# Fitting a nanobody to an ArnR1-like winged helix domain

The surface covered by this nanobody was built from several short helices and the loops beside them. It mixed greasy side chains with charged ones and with stretches of exposed backbone. It belonged to the target, an ArnR1-like winged helix-turn-helix domain-containing protein from Acidianus, of which the sequence here may be just one domain.

Target sequence: MSERKGKLSTIKIKIITFLCVGEASFKEIKDNVNLSTDSLKFHLADLQADGIVEITKKRYHLTKEGLLLCNEYSRTNVR

Starting nanobody: EVQLVESGGGLVQTGDSLRLSCAASGSTSGISRGAWFRQAPGKQRELVARVLSDGSTTYADFAKVRFTISRDTAKQTVYLQMSSLRPEDTAVYYCAVNMGRDHYWGQGTQVTVSS

Computed backbone of the complex, before any changes:
Amino acid sequence: MSERKGKLSTIKIKIITFLCVGEASFKEIKDNVNLSTDSLKFHLADLQADGIVEITKKRYHLTKEGLLLCNEYSRTNVR
Amino acid sequence: EVQLVESGGGLVQTGDSLRLSCAASGSTSGISRGAWFRQAPGKQRELVARVLSDGSTTYADFAKVRFTISRDTAKQTVYLQMSSLRPEDTAVYYCAVNMGRDHYWGQGTQVTVSS
């Protein structure tokens, strides 16, 4: 579990920051991050395995760990 | 360039109300989703409320009765109406929004509730 807590890719950071604001369906995430279906599936599976996102009723949302990451990346945002 | 400006914070007494505002400028896209978070000293940032694209809202348990989130798309502004404020509501309140394909955070506004 903690062993997979490595450097996050830019794509995973985009997914996390999008979900900061609220839960979203697969389609909403795909439209936001502009990825192929297969690529998004792989990234979401990784984030689920790492305990960063969860899915409830077909909507993805951040876990408590995910919210911590969202906060870290929000501090580095450029206006 | 997009700028988010939070306002409406301040020092108030227990039982008072405040309305926080988060106004966006510099984008041709409207606010699709908005949220308020808060962070007290020494604590982790926590969700207060969200308003989603379809207008539906979600609240943390502590906020369900006392706080109301709303969005005014014409003014590109997200609001948090806070009622019956308590000392434990003391925190920096942060606005977050989605506009187009981008995500933005405000700089935060301090709310301090004295007993």

All structures and outcomes described here were computed, and none was measured. Residues are numbered sequentially along each chain, without an antibody numbering scheme.

In the starting model, the binder's Arg33 and Arg50 hydrogen-bonded to the target's backbone from Val21 to Glu23, while its Asn98 lay against the target's Phe18 and Val21. The binder's framework residues Phe37 and Trp105 rested on the target's Cys20. Each mutant was made from the best design so far, the incumbent, and compared with it. Swaps always refer to the binder.

## His103 to Thr

Swapping His103 for Thr in CDR3 was predicted to improve binding. Both side chains rested against the target's Thr17, so the contacts offered no clear explanation, although the smaller threonine may have fitted more easily beside that helix. This mutant became the incumbent.

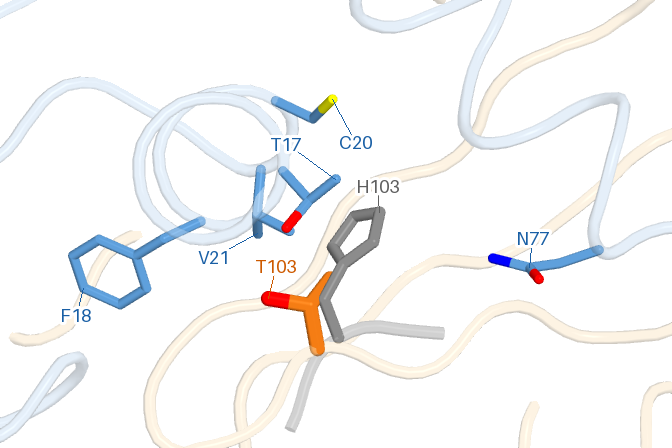
His103 to Thr near the target's Thr17, Phe18, Cys20 and Val21, with the old side chain gray, the new one orange and target residues blue. These views use one predicted model apiece and draw its polar contacts as dashes; the text counts only contacts that most of the models share.

## Gly34 to Ala, Ser53 to Thr and Gly100 to Lys

Gly34 to Ala in CDR1, Ser53 to Thr in CDR2 and Gly100 to Lys in CDR3 were together expected to enhance affinity. Before and after, these positions only grazed the target, at Val21, Glu28 and Asn32 respectively, with the lysine also brushing Asp31. The backbone of the binder's Met99 gained a hydrogen bond to the target's Asn32. Replacing flexible glycines may have steadied the loops, but no single swap could be credited. All three were carried forward.

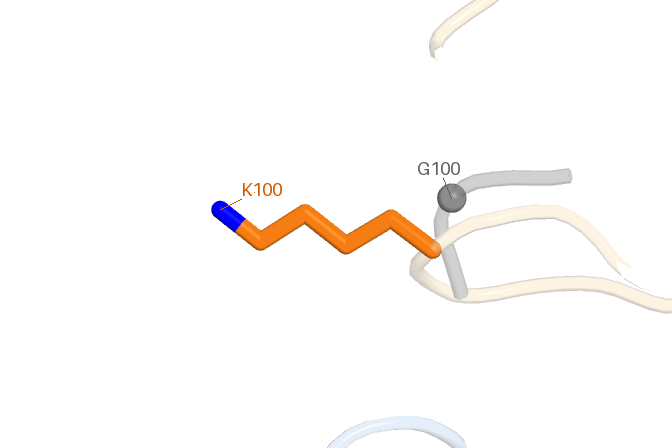
Gly100 to Lys, with no target residue near enough to be drawn.

## Arg50 to Lys, Leu52 to Tyr and Asp102 to Asn

Combining Arg50 to Lys and Leu52 to Tyr in CDR2 with Asp102 to Asn in CDR3 was predicted to impair binding severely. The mutant could not be placed reliably on the target. In the incumbent, Arg50 had bonded to the backbone of the target's Val21, Leu52 had skimmed the same region, and Asp102 had formed a salt bridge with the target's Arg79. A shorter side chain at 50, extra bulk at 52 or the lost charge at 102 could each have contributed. The swaps were dropped.

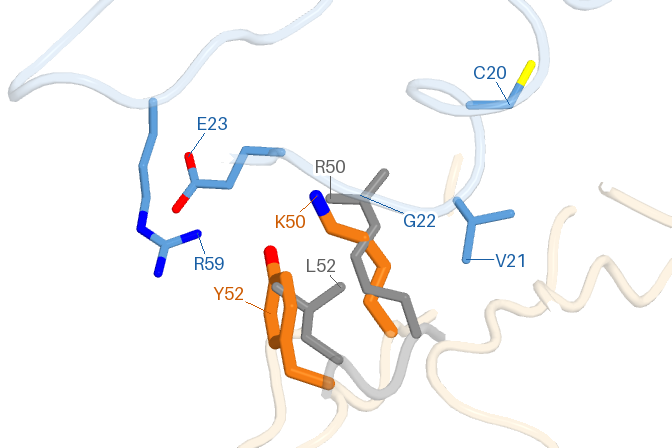
Arg50 to Lys and Leu52 to Tyr beside the target's Cys20, Val21, Gly22 and Glu23.

## Thr53 to Ser, Lys100 to Gly and Thr103 to His

Reverting Thr53 to Ser, Lys100 to Gly and Thr103 to His was expected to reduce affinity. The histidine added a hydrogen bond to the target's Thr17, and positions 53 and 100 stayed peripheral. However, the backbones of the binder's Arg45 and Met99 lost their bonds to the target's Asn71 and Asn32. A new bond at a swapped position did not guarantee a better interface, and the incumbent stood.

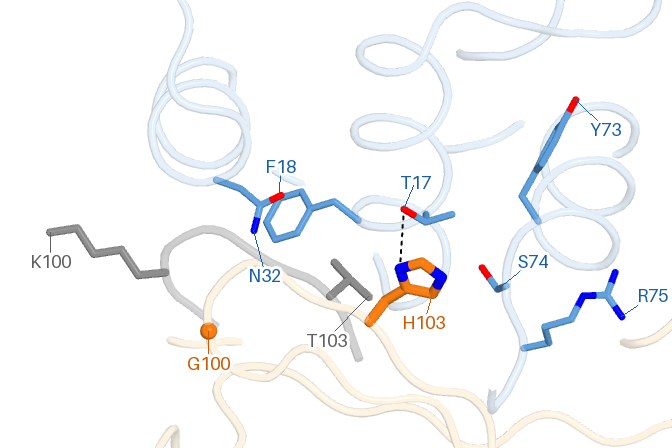
Thr103 to His and Lys100 to Gly, with target residues including Thr17, Phe18 and Asn32.

## Arg33 to Lys, Arg50 to Val and Thr53 to Gly

A mutant carrying Arg33 to Lys in CDR1, plus Arg50 to Val and Thr53 to Gly in CDR2, was predicted to diminish binding sharply. No trustworthy complex emerged. Thr53 had hardly reached the target, but both arginines had bonded to its backbone between Val21 and Glu23. Their removal was the likelier cause, though the effects could not be separated. None of the swaps was kept.

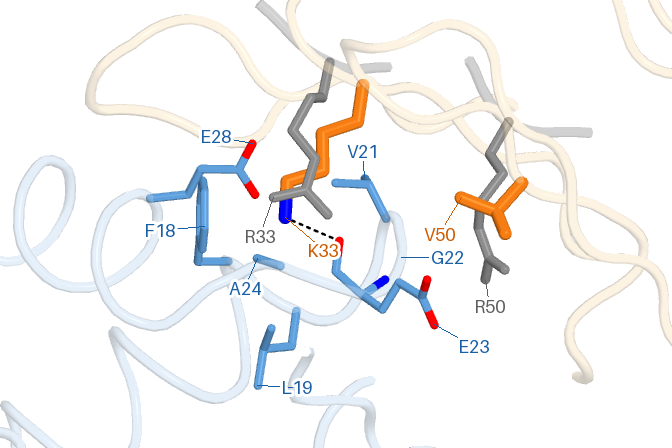
Arg33 to Lys and Arg50 to Val near the target's Phe18, Val21, Gly22, Glu23 and Glu28.

## Arg101 to Ile

Changing Arg101 to Ile in CDR3 was predicted to boost binding greatly. The arginine had leaned on and hydrogen-bonded to the target's Asn34, with its backbone bonded to the target's Lys14. Isoleucine instead nestled among the target's Lys14, Phe18 and Val33 and made a main-chain hydrogen bond with Asn32. An aromatic ring, a valine and a lysine's hydrocarbon stem form a greasy patch, which plausibly suited a branched hydrophobe better than a positive charge.

Elsewhere, the binder's Arg33 gained a salt bridge to the target's Glu28, and its Thr103 bonded to the backbone of the target's Thr17 and Phe18. The backbone bonds from the binder's Arg45 and Met99 disappeared. This mutant took over as incumbent.

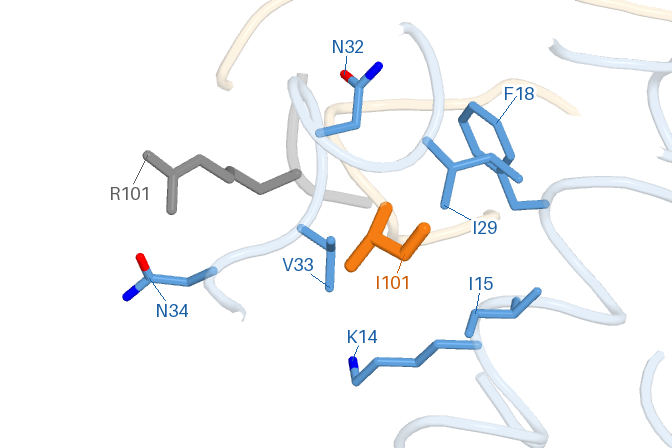
Arg101 to Ile among target residues including Lys14, Phe18, Asn32, Val33 and Asn34.

## Arg33 to Met

Affinity was expected to fall steeply with Arg33 to Met. Methionine still lay against the target's Phe18 and Gly22, but could reproduce neither arginine's hydrogen bonds to the backbone of Phe18, Gly22 and Glu23 nor its salt bridge with Glu28. The binder's Thr53, Thr103 and Tyr104 also lost contacts. Filling the space was apparently not enough, so arginine stayed.

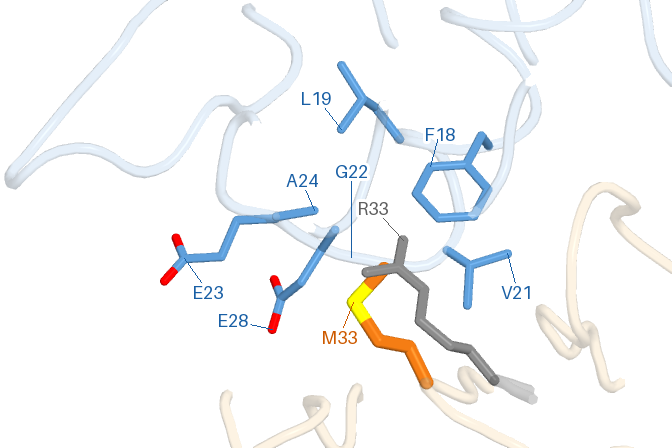
Arg33 to Met beside the target's Phe18, Gly22, Glu23 and Glu28.

## Asn98 to Ile

In CDR3, Asn98 to Ile was predicted to impair binding heavily. Asparagine had sat against the target's Phe18 and Val21, seemingly good company for a hydrophobe, yet the mutant found no convincing position on the target. The old contacts did not explain this, and the swap was discarded.

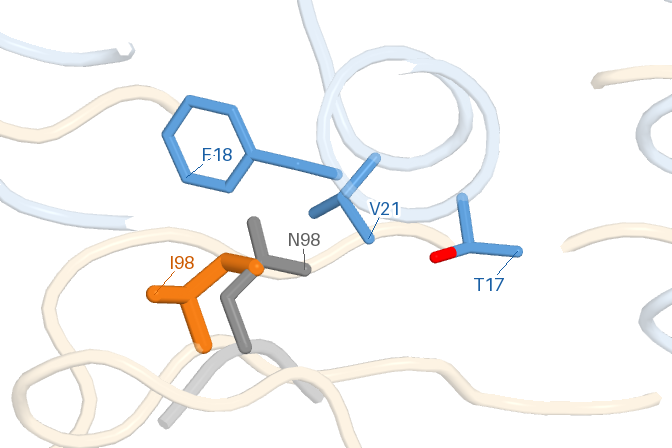
Asn98 to Ile next to the target's Thr17, Phe18 and Val21.

## Asn98 to Trp

Asn98 to Trp was likewise expected to reduce affinity drastically, leaving the complex unresolved. The large ring may have crowded the target's Phe18 and Val21, but bulk alone would not account for the much smaller isoleucine faring badly too. Asparagine was retained.

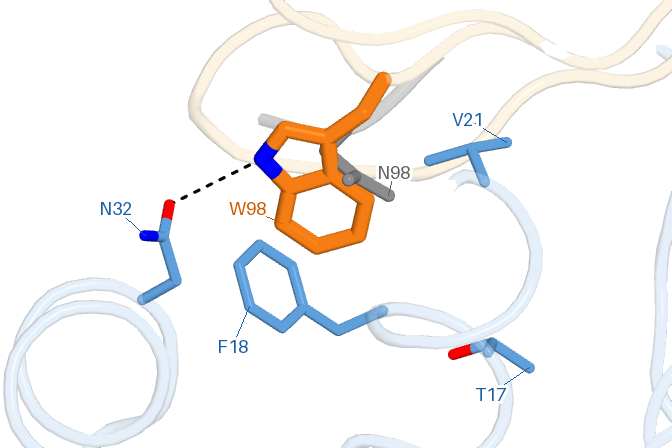
Asn98 to Trp with the target's Thr17, Phe18, Val21 and Asn32.

## Tyr104 to Asn

Replacing Tyr104 with Asn at the end of CDR3 was predicted to diminish binding. Tyrosine had rested against the target's Arg79, a pairing in which an aromatic face can stabilize a positive charge. The short asparagine made no lasting contact. The binder's Arg45 came to lie against the target's Asn71, but the incumbent held.

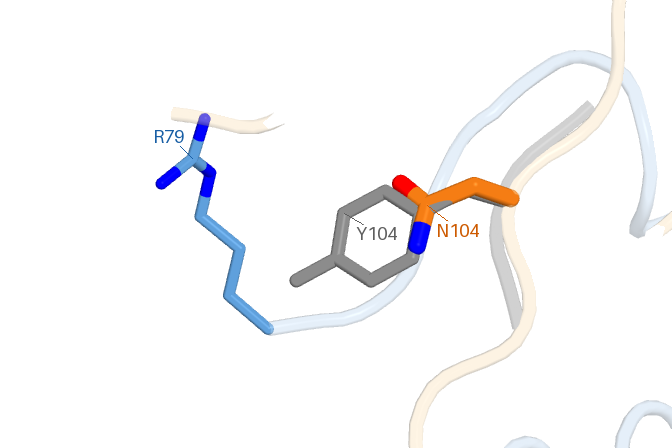
Tyr104 to Asn near the target's Arg79.

## Asp102 to Glu

Lengthening Asp102 to Glu left predicted binding essentially unchanged. In this incumbent the aspartate formed a salt bridge with the target's Lys14. Glutamate preserved it and also lay along the lysine, while the binder's Trp105 gained a main-chain bond with the target's Arg79. Either acid seemed to serve, and aspartate remained.

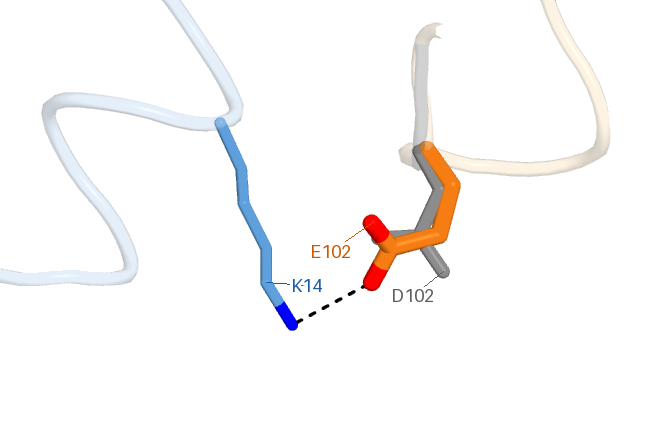
Asp102 to Glu beside the target's Lys14.

## Asn98 to Arg

With Asn98 to Arg, a large drop in affinity was expected, and the binder again lacked a reliable placement. Hydrophobic, aromatic and charged replacements had now all fared poorly. Asparagine's compact, polar shape may have suited the space beside the target's Phe18 and Val21, or helped organize CDR3. It stayed.

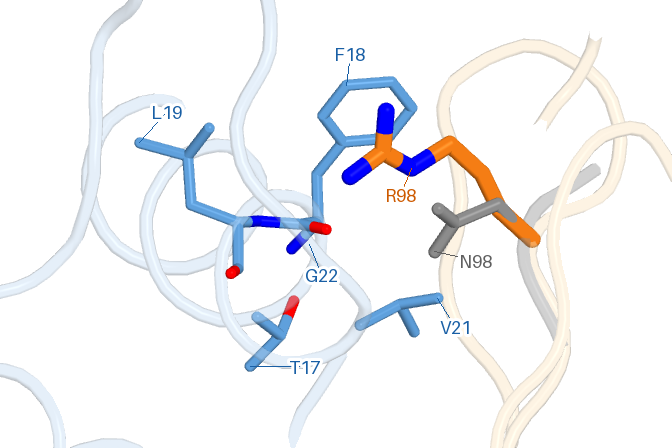
Asn98 to Arg, laid onto the incumbent's pose near the target's Thr17, Phe18, Val21 and Gly22.

## Leu52 to Met

Leu52 to Met in CDR2 made no appreciable difference to predicted affinity. Leucine had only skimmed the target's Val21, Gly22 and Glu23, whereas flexible methionine settled more fully against Val21 and Gly22. Closer contact at this edge apparently earned little, and leucine was kept.

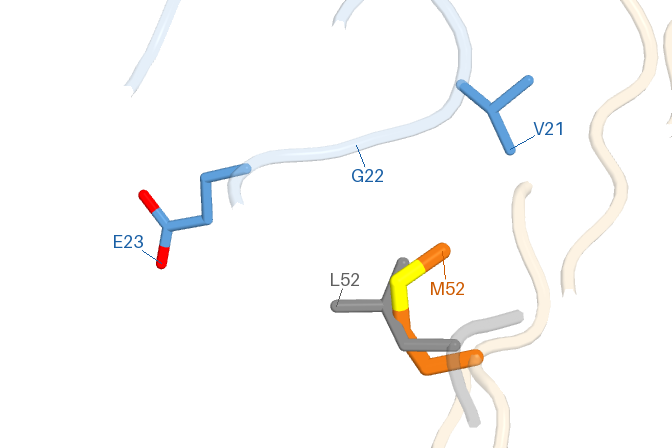
Leu52 to Met by the target's Val21, Gly22 and Glu23.

## Arg33 to Lys

On its own, Arg33 to Lys was predicted to impair binding severely. Lysine kept the salt bridge with the target's Glu28 but lost arginine's backbone hydrogen bonds and its snug fit against Phe18 and Gly22. The binder's Ile101 also lost much of its hold, although Arg50 and Asn98 found new bonds to the target's backbone.

Methionine had kept the nonpolar contact and lysine the charge, and neither sufficed. The site probably needed arginine's flat guanidinium group, which can donate hydrogen bonds in several directions at once. The incumbent was unchanged.

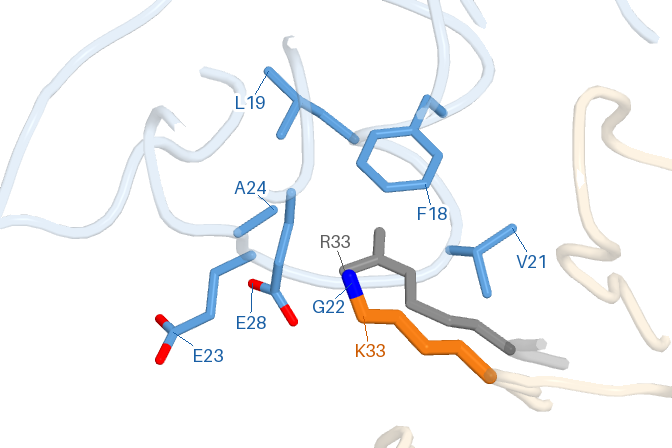
Arg33 to Lys with the target's Phe18, Gly22, Glu23 and Glu28.

## Tyr104 to Leu

Tyr104 to Leu was expected to reduce affinity by a wide margin. Like asparagine, leucine failed to maintain contact with the target's Arg79, suggesting that tyrosine's ring or reach mattered more than greasiness. The binder's Ile101 slipped from the target's Lys14 and Phe18, and its Arg33 from Gly22. Regained contacts at the binder's Arg45 and Met99 did not compensate, and tyrosine stayed.

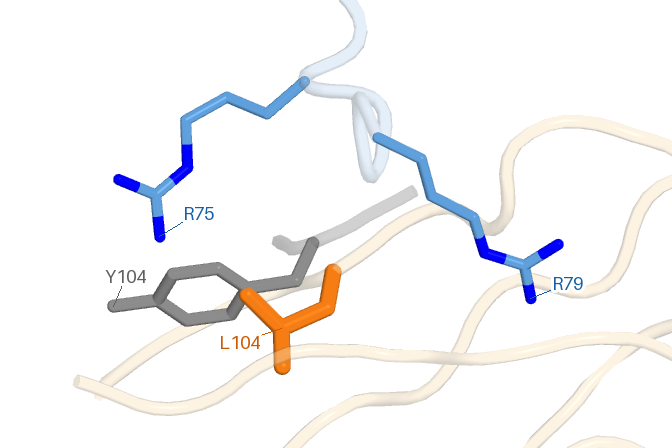
Tyr104 to Leu near the target's Arg75 and Arg79.

## Ala34 to Val, Arg50 to Lys and Leu52 to Ile

Together, Ala34 to Val, Arg50 to Lys and Leu52 to Ile were predicted to diminish binding greatly. Lysine merely brushed the stretch where arginine had bonded to the backbone of the target's Val21, and positions 34 and 52 lost their faint contacts. The binder's Ala35 left the target's Val21, and its Arg33 lost the salt bridge to Glu28. Arg50 was a natural suspect, but it had only ever been changed alongside other residues. The mutant was set aside.

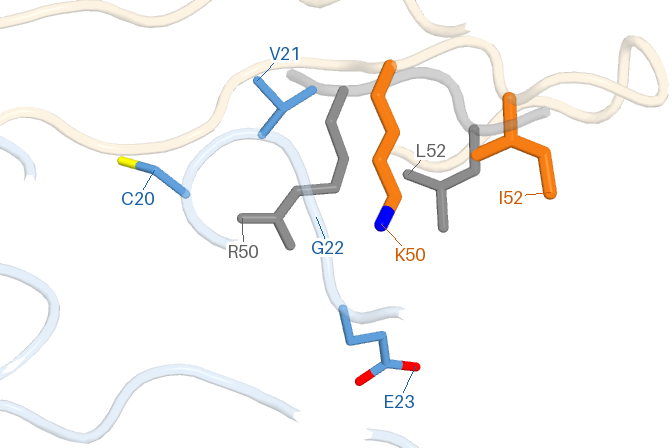
Arg50 to Lys and Leu52 to Ile beside the target's Cys20, Val21, Gly22 and Glu23.

## Leu52 to Asp, Asn98 to Leu and Lys100 to Asn

The combination of Leu52 to Asp, Asn98 to Leu and Lys100 to Asn was expected to cut affinity sharply, and it yielded no dependable complex. Leu52 and Lys100 had touched the target only lightly. Losing Asn98 fitted the earlier pattern, though placing an acid near the target's Glu23 may also have hurt. These swaps were not adopted.

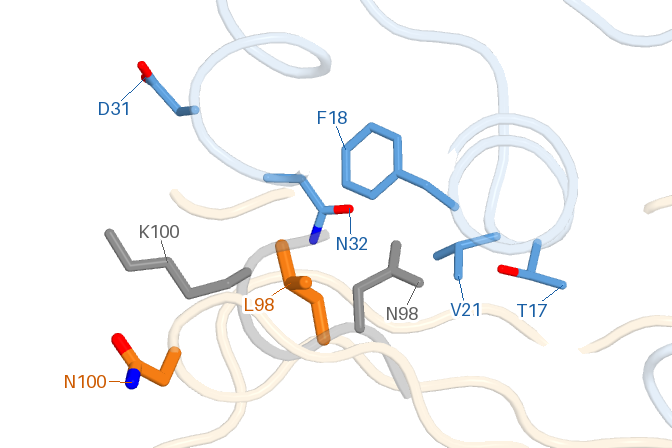
Asn98 to Leu and Lys100 to Asn near the target's Thr17, Phe18, Val21, Asp31 and Asn32.

## The resulting design

The best design was the Arg101 to Ile mutant, which also carried Gly34 to Ala, Ser53 to Thr, Gly100 to Lys and His103 to Thr. Its interface was modelled with confidence, and it was predicted to bind far better than the starting nanobody.

Final nanobody: EVQLVESGGGLVQTGDSLRLSCAASGSTSGISRAAWFRQAPGKQRELVARVLTDGSTTYADFAKVRFTISRDTAKQTVYLQMSSLRPEDTAVYYCAVNMKIDTYWGQGTQVTVSS

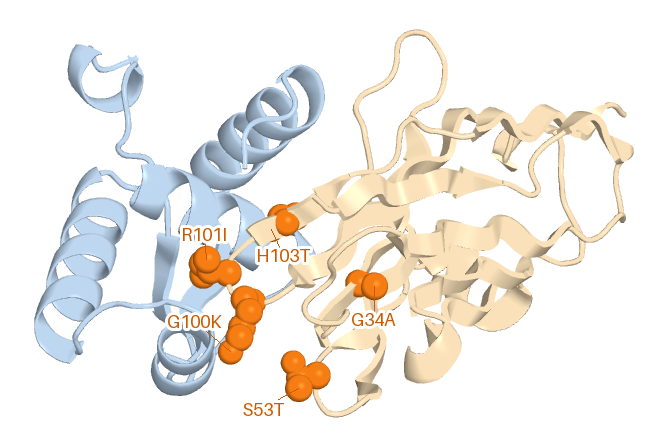
The whole final complex, with the target pale blue, the binder pale orange and side chains that differ from the start as orange spheres.

## What this target wants from a binder

The predictions favored a binder gathered around the target's Phe18 and Val21. They called for arginine at binder position 33, bonding to exposed backbone and pairing with the target's Glu28, and compact asparagine at 98. A branched hydrophobe at 101 suited the patch formed by the target's Lys14, Phe18 and Val33. Threonine was preferred to histidine at 103, and tyrosine at 104 met the target's Arg79.

Either acid at binder position 102 paired with the target's Lys14, and position 52 accepted leucine or methionine. Arg50 looked worth preserving, on less direct evidence. The framework's Phe37 and Trp105 covered the target's Cys20 but were never varied.

The predictions argued against replacing Asn98, keeping only the charge or only the bulk of Arg33, leaving arginine at 101, or trading the ring of Tyr104 for a smaller side chain.